The target is Immunity protein 26, from Pseudomonadota.

Target sequence: MKKKKVKLGDIKSGDVVSFECVPGTFGYGVIVSRIMDGHVAELCKYFGPGPEMPPESNLADTFFPPVILDAFSLIEKAVEGDWRIVGHISNYLPDDRVSNIRFRWGVKGKQSTTDIHNHHEKVSDEEAAKWPNASPSGDWDVKNYLKDQGVDPELLGLA

Starting binder sequence: DLYDTIKSLGVEEVFIFENEEKNRYIVEGVAPKSIDVDDVAEKIAEALLEYLREQGRDNVELRISIKVRDDEKDPKKQRIQITYIVVEL

Structure prediction before any mutation:
Amino acid sequence: MKKKKVKLGDIKSGDVVSFECVPGTFGYGVIVSRIMDGHVAELCKYFGPGPEMPPESNLADTFFPPVILDAFSLIEKAVEGDWRIVGHISNYLPDDRVSNIRFRWGVKGKQSTTDIHNHHEKVSDEEAAKWPNASPSGDWDVKNYLKDQGVDPELLGLA
Amino acid sequence: DLYDTIKSLGVEEVFIFENEEKNRYIVEGVAPKSIDVDDVAEKIAEALLEYLREQGRDNVELRISIKVRDDEKDPKKQRIQITYIVVEL
Repeated sequence: MKKKKVKLGDIKSGDVVSFECVPGTFGYGVIVSRIMDGHVAELCKYFGPGPEMPPESNLADTFFPPVILDAFSLIEKAVEGDWRIVGHISNYLPDDRVSNIRFRWGVKGKQSTTDIHNHHEKVSDEEAAKWPNASPSGDWDVKNYLKDQGVDPELLGLA
Repeated sequence: DLYDTIKSLGVEEVFIFENEEKNRYIVEGVAPKSIDVDDVAEKIAEALLEYLREQGRDNVELRISIKVRDDEKDPKKQRIQITYIVVEL
């Protein structure tokens, strides 16, 4: 499957991304929204043999929390990881937990959060600590996220 | 310069990454666990703003995100990663 050139403005909620987790084994994600920090995405628990979009039922079960993708580096410039837009889920709606996620940024005493629609709020350090960091994820960051979720990329290739 | 400023704050093994759009900067390094990483991050932000100003980008602000983990070899050290997002005003 040849890579299609994609501009950041063309990436929409419900779009499906694929990435090569290990040679011959692909992970998937579903784009939730775009915020200033990047594209919020749910990473799917399904891993498959090719970059093409799998059946939508395979994409329903996702890891939590969602991540923020550096889609410029991953998809538009295609620097690393073979990231692609491979499909779209019509009428995609994230569940309540994903819809209510916030991401924190700032330093001690001066922290803020954003929701998945760029609505910012200044918060206490205690409140900020409840939420994932707003740092955008590259290919390496996503693979580390998966390891933290209990996915060992080396074992994916043994099946 | 920016590297020298970061080293003067007590950070070793300094790496500075700039993304292609030049709207994200990542500073990585190793520092004693006693160091105030939030304070270090703000001082690096001041130096980064000066660097950006020298490049003609003087109407910006920075969003700061900090990640810290233990150093595998020295229990008195921590590995830091500070991400700066450049917001054009």

Every structure and binding effect described here is computed, and nothing has been measured.

The first variant is E21->M + I66->M + K67->D. The binder's loop residue E21 rests on target F72. In its third strand, I66 makes a backbone hydrogen bond to target N133, and K67 grazes target N133 and S135. Is this a stronger or a weaker candidate than the start?

Prediction: Weaker, it seems. M21 still meets target F72, and M66 keeps the backbone bond while reaching target V107. D67 may be the problem, since it puts a negative charge near target D141.

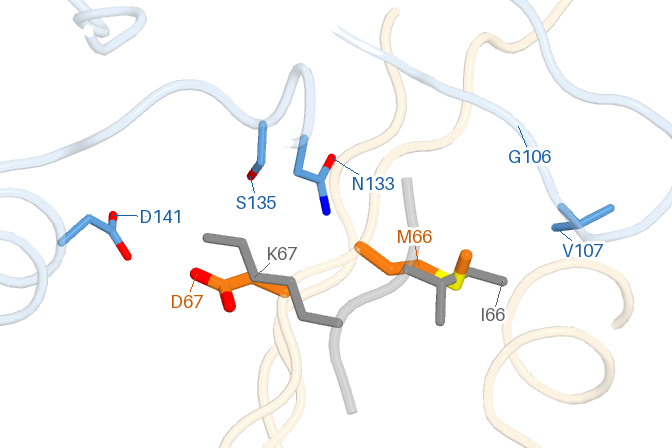
I66->M and K67->D near target V107, N133 and D141, with old side chains gray, new ones orange and target residues blue. Dashes in these pictures mark polar contacts in a single prediction; a bond that most other predictions lack is treated as absent in the text.

Binder S65, in the third strand, only brushes target R104, W105 and N133 to S135, while I85, in the fourth, lies against target D37. Does S65->T + I85->L belong under stronger binder, weaker binder or no change?

Prediction: Stronger binder, and both swaps carry forward. T65 packs against target W105 and A134 and hydrogen-bonds to S135, while L85 adds target M36. Threonine suits strands and adds a methyl without giving up the hydroxyl, so a snugger fit is plausible, though either swap could be responsible.

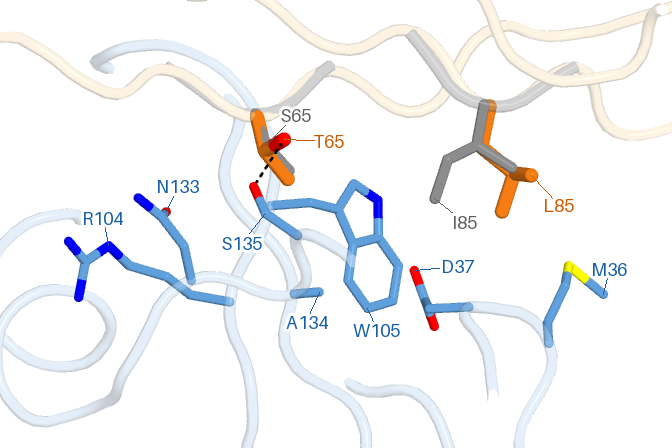
S65->T and I85->L beside target M36, D37, W105, A134 and S135.

R63->Y + T65->L + K67->P falls entirely in the third strand. Binder R63 forms a salt bridge with target D37, leans on W105 and hydrogen-bonds to H120. T65 bonds to target S135, which K67 skims. Does this help, hurt or do nothing?

Prediction: It hurts. Y63 contacts target M36, W105 and H120 but gives up the salt bridge, L65 loses the bond to target S135, and the binder shifts. Proline lacks a backbone NH and may also distort the strand.

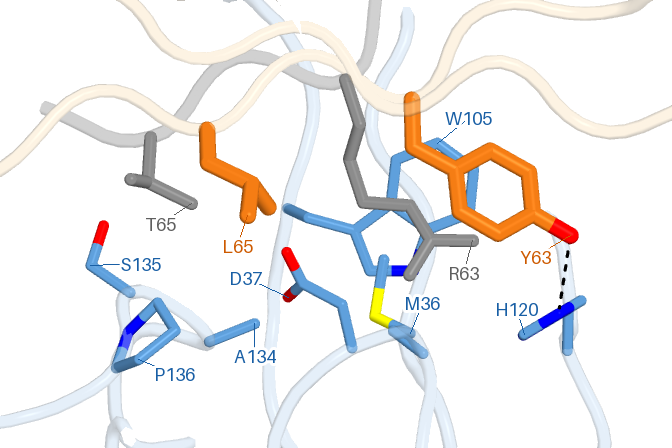
R63->Y and T65->L near target M36, W105, H120 and S135.

Binder I64 pairs its backbone with target G106 and sets its side chain against target V107. What is the call on I64->S: keep, cut or indifferent?

Prediction: Cut; modelled binding worsens. S64 retains the backbone bond but loses target V107, which suggests that the hydrophobic contact matters in its own right.

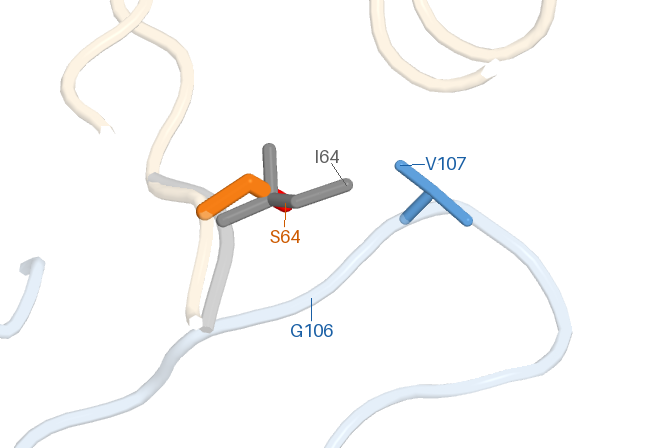
I64->S beside target G106 and V107.

The binder's loop residue E20 forms a salt bridge with target K77, R63 forms another with target D37, and I64 covers target V107. Does E20->I + R63->L + I64->V bind better than the best design so far?

Prediction: No, binding declines sharply, and no reliable pose emerges. Removing both salt bridges while shortening residue 64 may be too much at once.

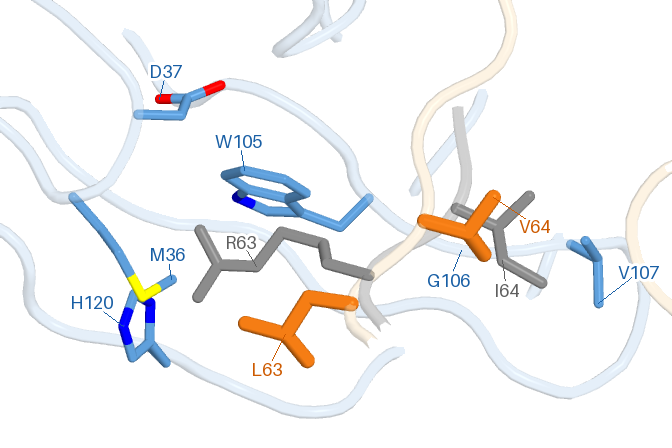
R63->L and I64->V near target M36, D37, W105 and V107.

Next is E20->W + D38->Y + T65->M. Binder E20 pairs with target K77, and T65 bonds to target S135. D38, in the second helix, contacts target V107 and K108 and bonds to the K108 backbone. Is this a stronger or a weaker candidate?

Prediction: Much weaker, it seems, with no trustworthy placement on the target. Each swap replaces a polar partner with a bulkier side chain, so crowding and lost bonds are both possible causes.

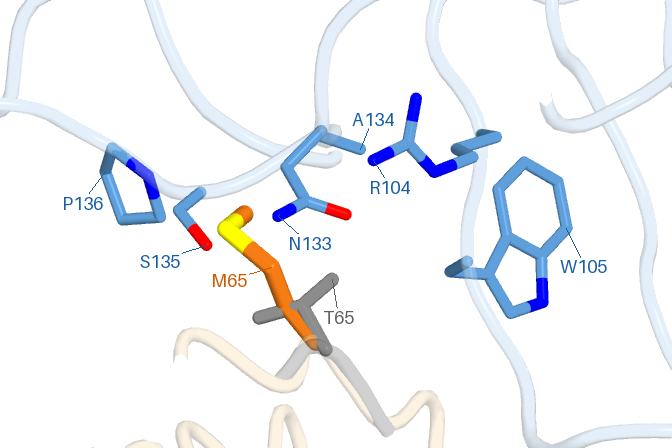
T65->M, overlaid on the earlier pose, near target W105, A134 and S135.

R63->A removes most of the binder side chain that reaches target D37, W105 and H120. Which bin fits: stronger, weaker or unchanged?

Prediction: Weaker binder. A63 touches only target W105. Binder K67 gains a salt bridge to target D141, but packing against target M36, V107 and P136 is lost elsewhere. Alanine probably fills too little of this site.

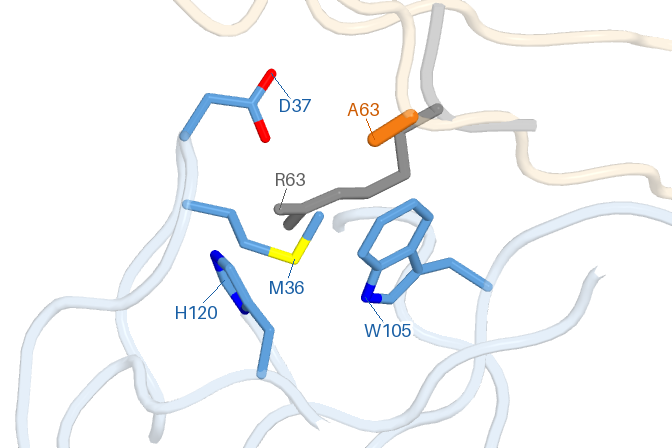
R63->A among target M36, D37, W105 and H120.

Binder E21 sits on target F72. In the second helix, A41 grazes target V107, while E42 packs against it and forms a salt bridge with target K110. Is E21->Y + A41->V + E42->D helpful, harmful or neutral?

Prediction: Very harmful, leaving the pose uncertain. The shorter aspartate may fail to reach target K110, but no swap can be singled out.

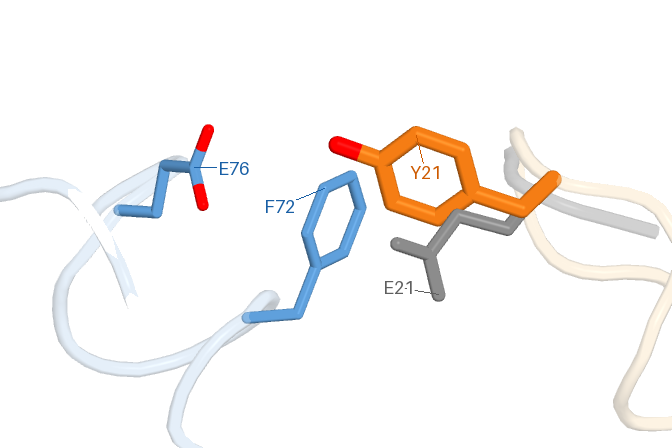
E21->Y, overlaid on the earlier pose, beside target F72 and E76.

D38->S + R63->Q neutralizes the binder's acid beside target K108 and its base beside target D37. Should it be kept or cut, or does it make no difference?

Prediction: Cut; expected binding falls steeply, and no dependable pose is found. Staying polar is apparently not enough for these positions together.

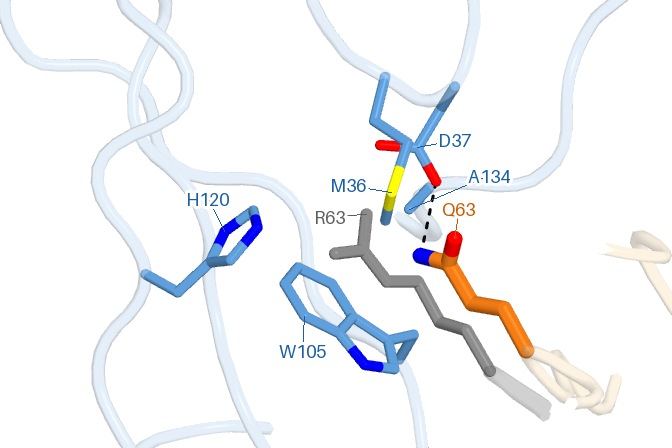
R63->Q near target M36, D37, W105 and H120.

Binder E42 pairs with target K110, R63 pairs with target D37, and the I66 backbone bonds to target N133. Does E42->A + R63->H + I66->V improve on the best design so far?

Prediction: No, binding declines greatly. A42 makes no lasting contact, H63 packs against target M36 and W105, and V66 keeps the backbone bond. Binder K67 reaches target D141, but that seemingly cannot offset the lost interactions.

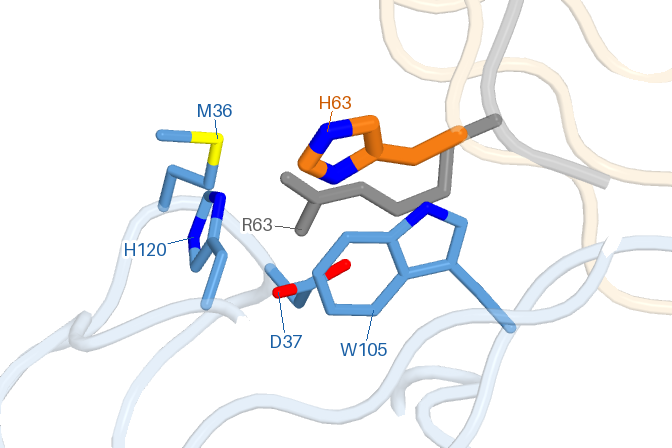
R63->H among target M36, D37, W105 and H120.

In the binder's second strand, R24 forms a salt bridge with target D70 and lies on P136. Binder A41 and K67 make only glancing contacts. Is R24->V + A41->I + K67->S a stronger or a weaker candidate?

Prediction: Far weaker, it seems. V24 keeps only target P136, I41 meets target V107, and S67 bonds to target N133. The binder shifts, and its D38 loses contact with target V107 and the K108 backbone. The missing arginine, or bulk at 41 displacing the helix, could explain this.

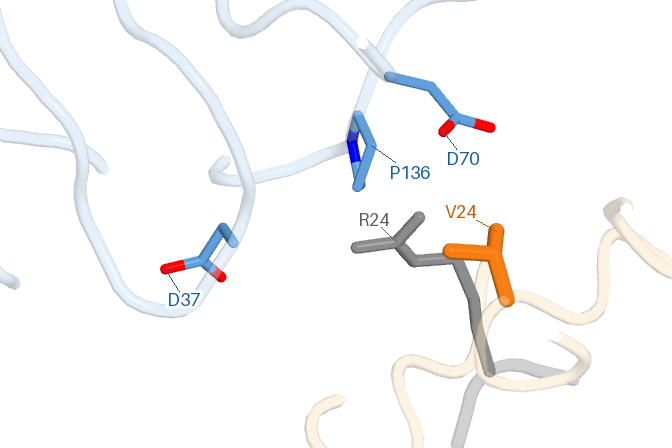
R24->V near target D37, D70 and P136.

Binder I66 holds target N133 through its backbone. Does I66->T sort as stronger, weaker or unchanged?

Prediction: Weaker binder. T66 makes the same bond, so the contacts do not explain the drop. A hydrophobic side chain may help support the binder's own fold here.

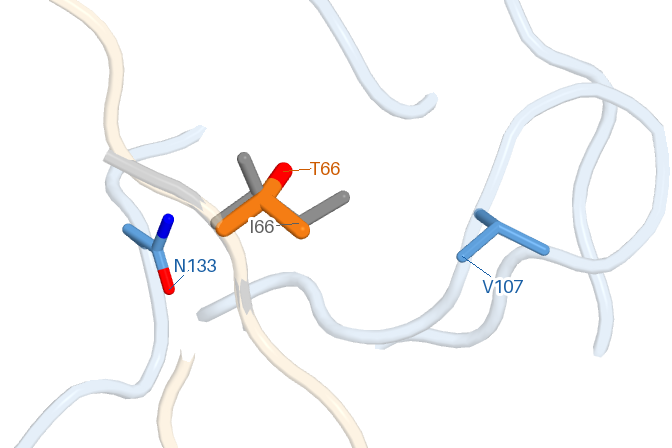
I66->T beside target V107 and N133.

Neither the binder's loop residue K22 nor its third-strand R69 touches the target consistently, whereas R63 engages target D37, W105 and H120. Does K22->L + R63->I + R69->Y help, hurt or do nothing?

Prediction: It helps, and all three swaps carry forward. L22 settles on target F72, I63 on target M36 and W105, and Y69 on target W140. Binder N19 also reaches target F72 and K67 pairs with target D141, although the salt bridges from binder positions 20 and 63 are gone. Nonpolar packing plausibly compensates, but the credit cannot be divided among the swaps.

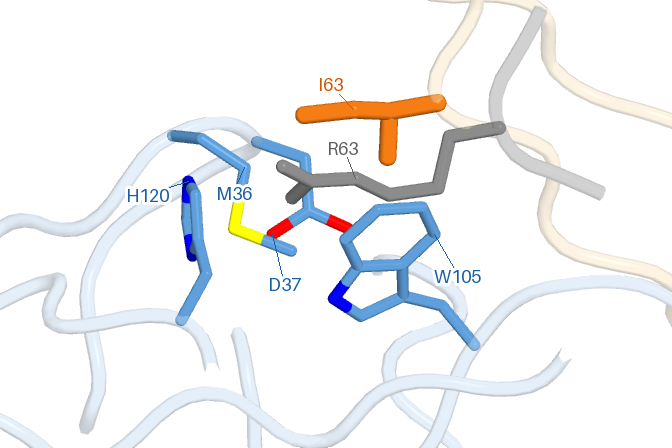
R63->I among target M36, D37, W105 and H120.

Binder K67 now contacts target S135, bonds to the P136 backbone and pairs with D141, while I64 still lies along target G106 and V107. Is I64->M + K67->M one to keep, cut or shrug at?

Prediction: Cut; modelled binding is far worse, with no convincing pose. Methionine cannot replace lysine's charged tip, and it may brace the strand less well than branched isoleucine.

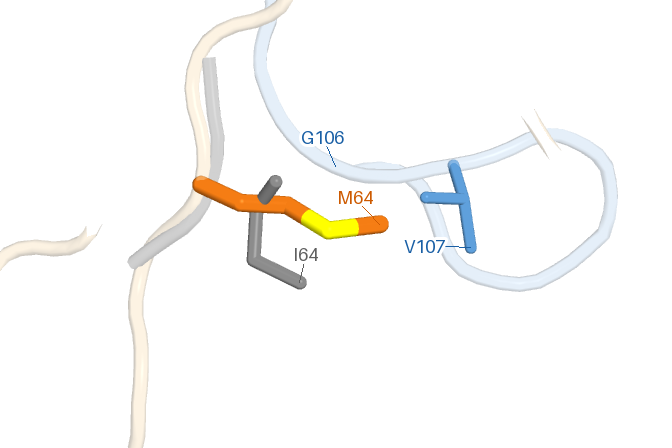
I64->M, overlaid on the earlier pose, beside target G106 and V107.

In the binder's first strand, N19 touches target F72, and its helix residue D38 holds target V107 and K108. Does N19->T + D38->F improve binding over the best design so far?

Prediction: No, binding drops heavily, and the binder adopts a different pose. T19 just grazes target N133 and S135, and F38 has no stable partner. A large ring is probably a poor substitute for a small acid beside the target's lysine.

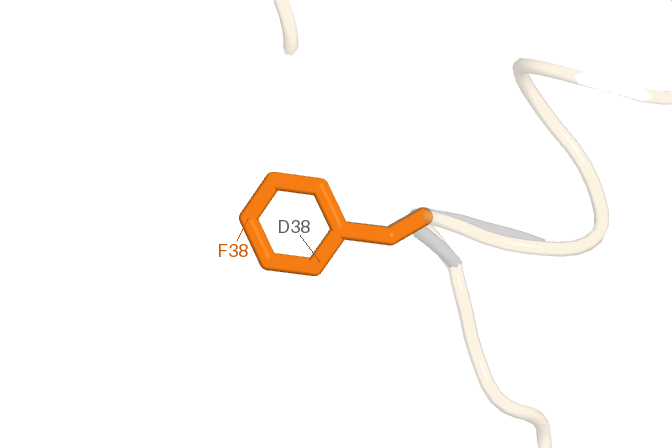
D38->F, with the old binder overlaid on the new pose and no target residue close enough to draw.

Binder T83, in the fourth strand, makes only faint contact with target P136. Is T83->N a stronger or a weaker candidate?

Prediction: Stronger, it seems, and the swap carries forward. N83 hydrogen-bonds to target D37. Its amide reaches farther than threonine's hydroxyl, which likely lets it donate to that carboxylate.

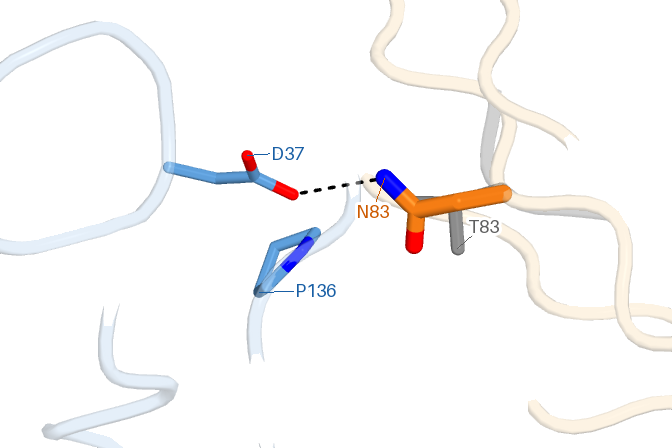
T83->N near target D37 and P136.

Binder D38 now forms a salt bridge with target K108, and I63 nestles against target M36 and W105. Where does D38->I + I63->W go: stronger, weaker or unchanged?

Prediction: A much weaker binder. Neither new residue holds a contact, the pose shifts, and binder R24 and N83 both let go of target D37. Isoleucine cannot pair with lysine, and tryptophan may be too large for its site.

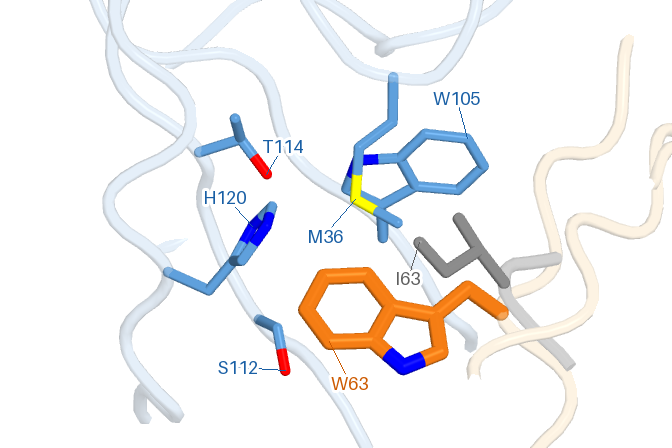
I63->W near target M36, W105 and H120.

The best design overall carries K22->L + R63->I + S65->T + R69->Y + T83->N + I85->L. It is predicted to bind far better than the start, with a confidently modelled interface.

Final binder sequence: DLYDTIKSLGVEEVFIFENEELNRYIVEGVAPKSIDVDDVAEKIAEALLEYLREQGRDNVELIITIKVYDDEKDPKKQRIQINYLVVEL

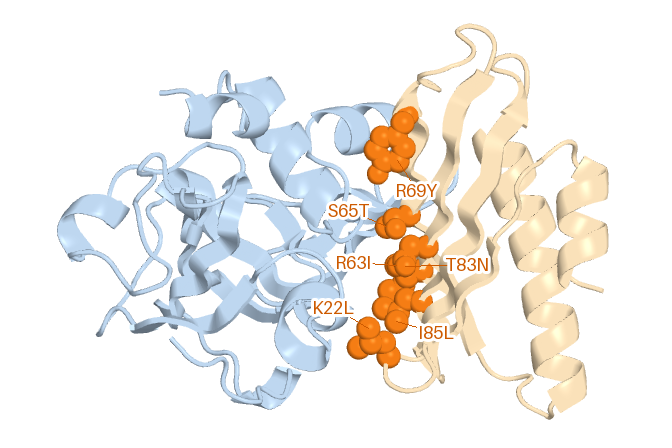
The final complex, with the target pale blue, the binder pale orange and side chains that differ from the start as orange spheres.

The predictions favor a binder whose third strand makes backbone bonds to target G106 and N133, with isoleucine at 64 and 66 and a compact threonine at 65. They also favor medium-sized hydrophobic side chains at binder 63 and 85 for target M36, with 63 covering W105 too, and at 22 for target F72. Those choices, like threonine 65, arrived alongside other swaps, so their separate value is uncertain.

Around that core, the favored design complements the target's charges. Binder R24 meets target D37 and D70, and N83 bonds to target D37. Binder K67 and Y69 meet target D141, while binder D38 and E42 meet target K108 and K110.

The predictions argue against small polar residues at binder 64 or 66 and against alanine at 63. They also caution against rings at 63 and any replacement of R24, D38, E42 or K67, although those changes were tried only in combinations.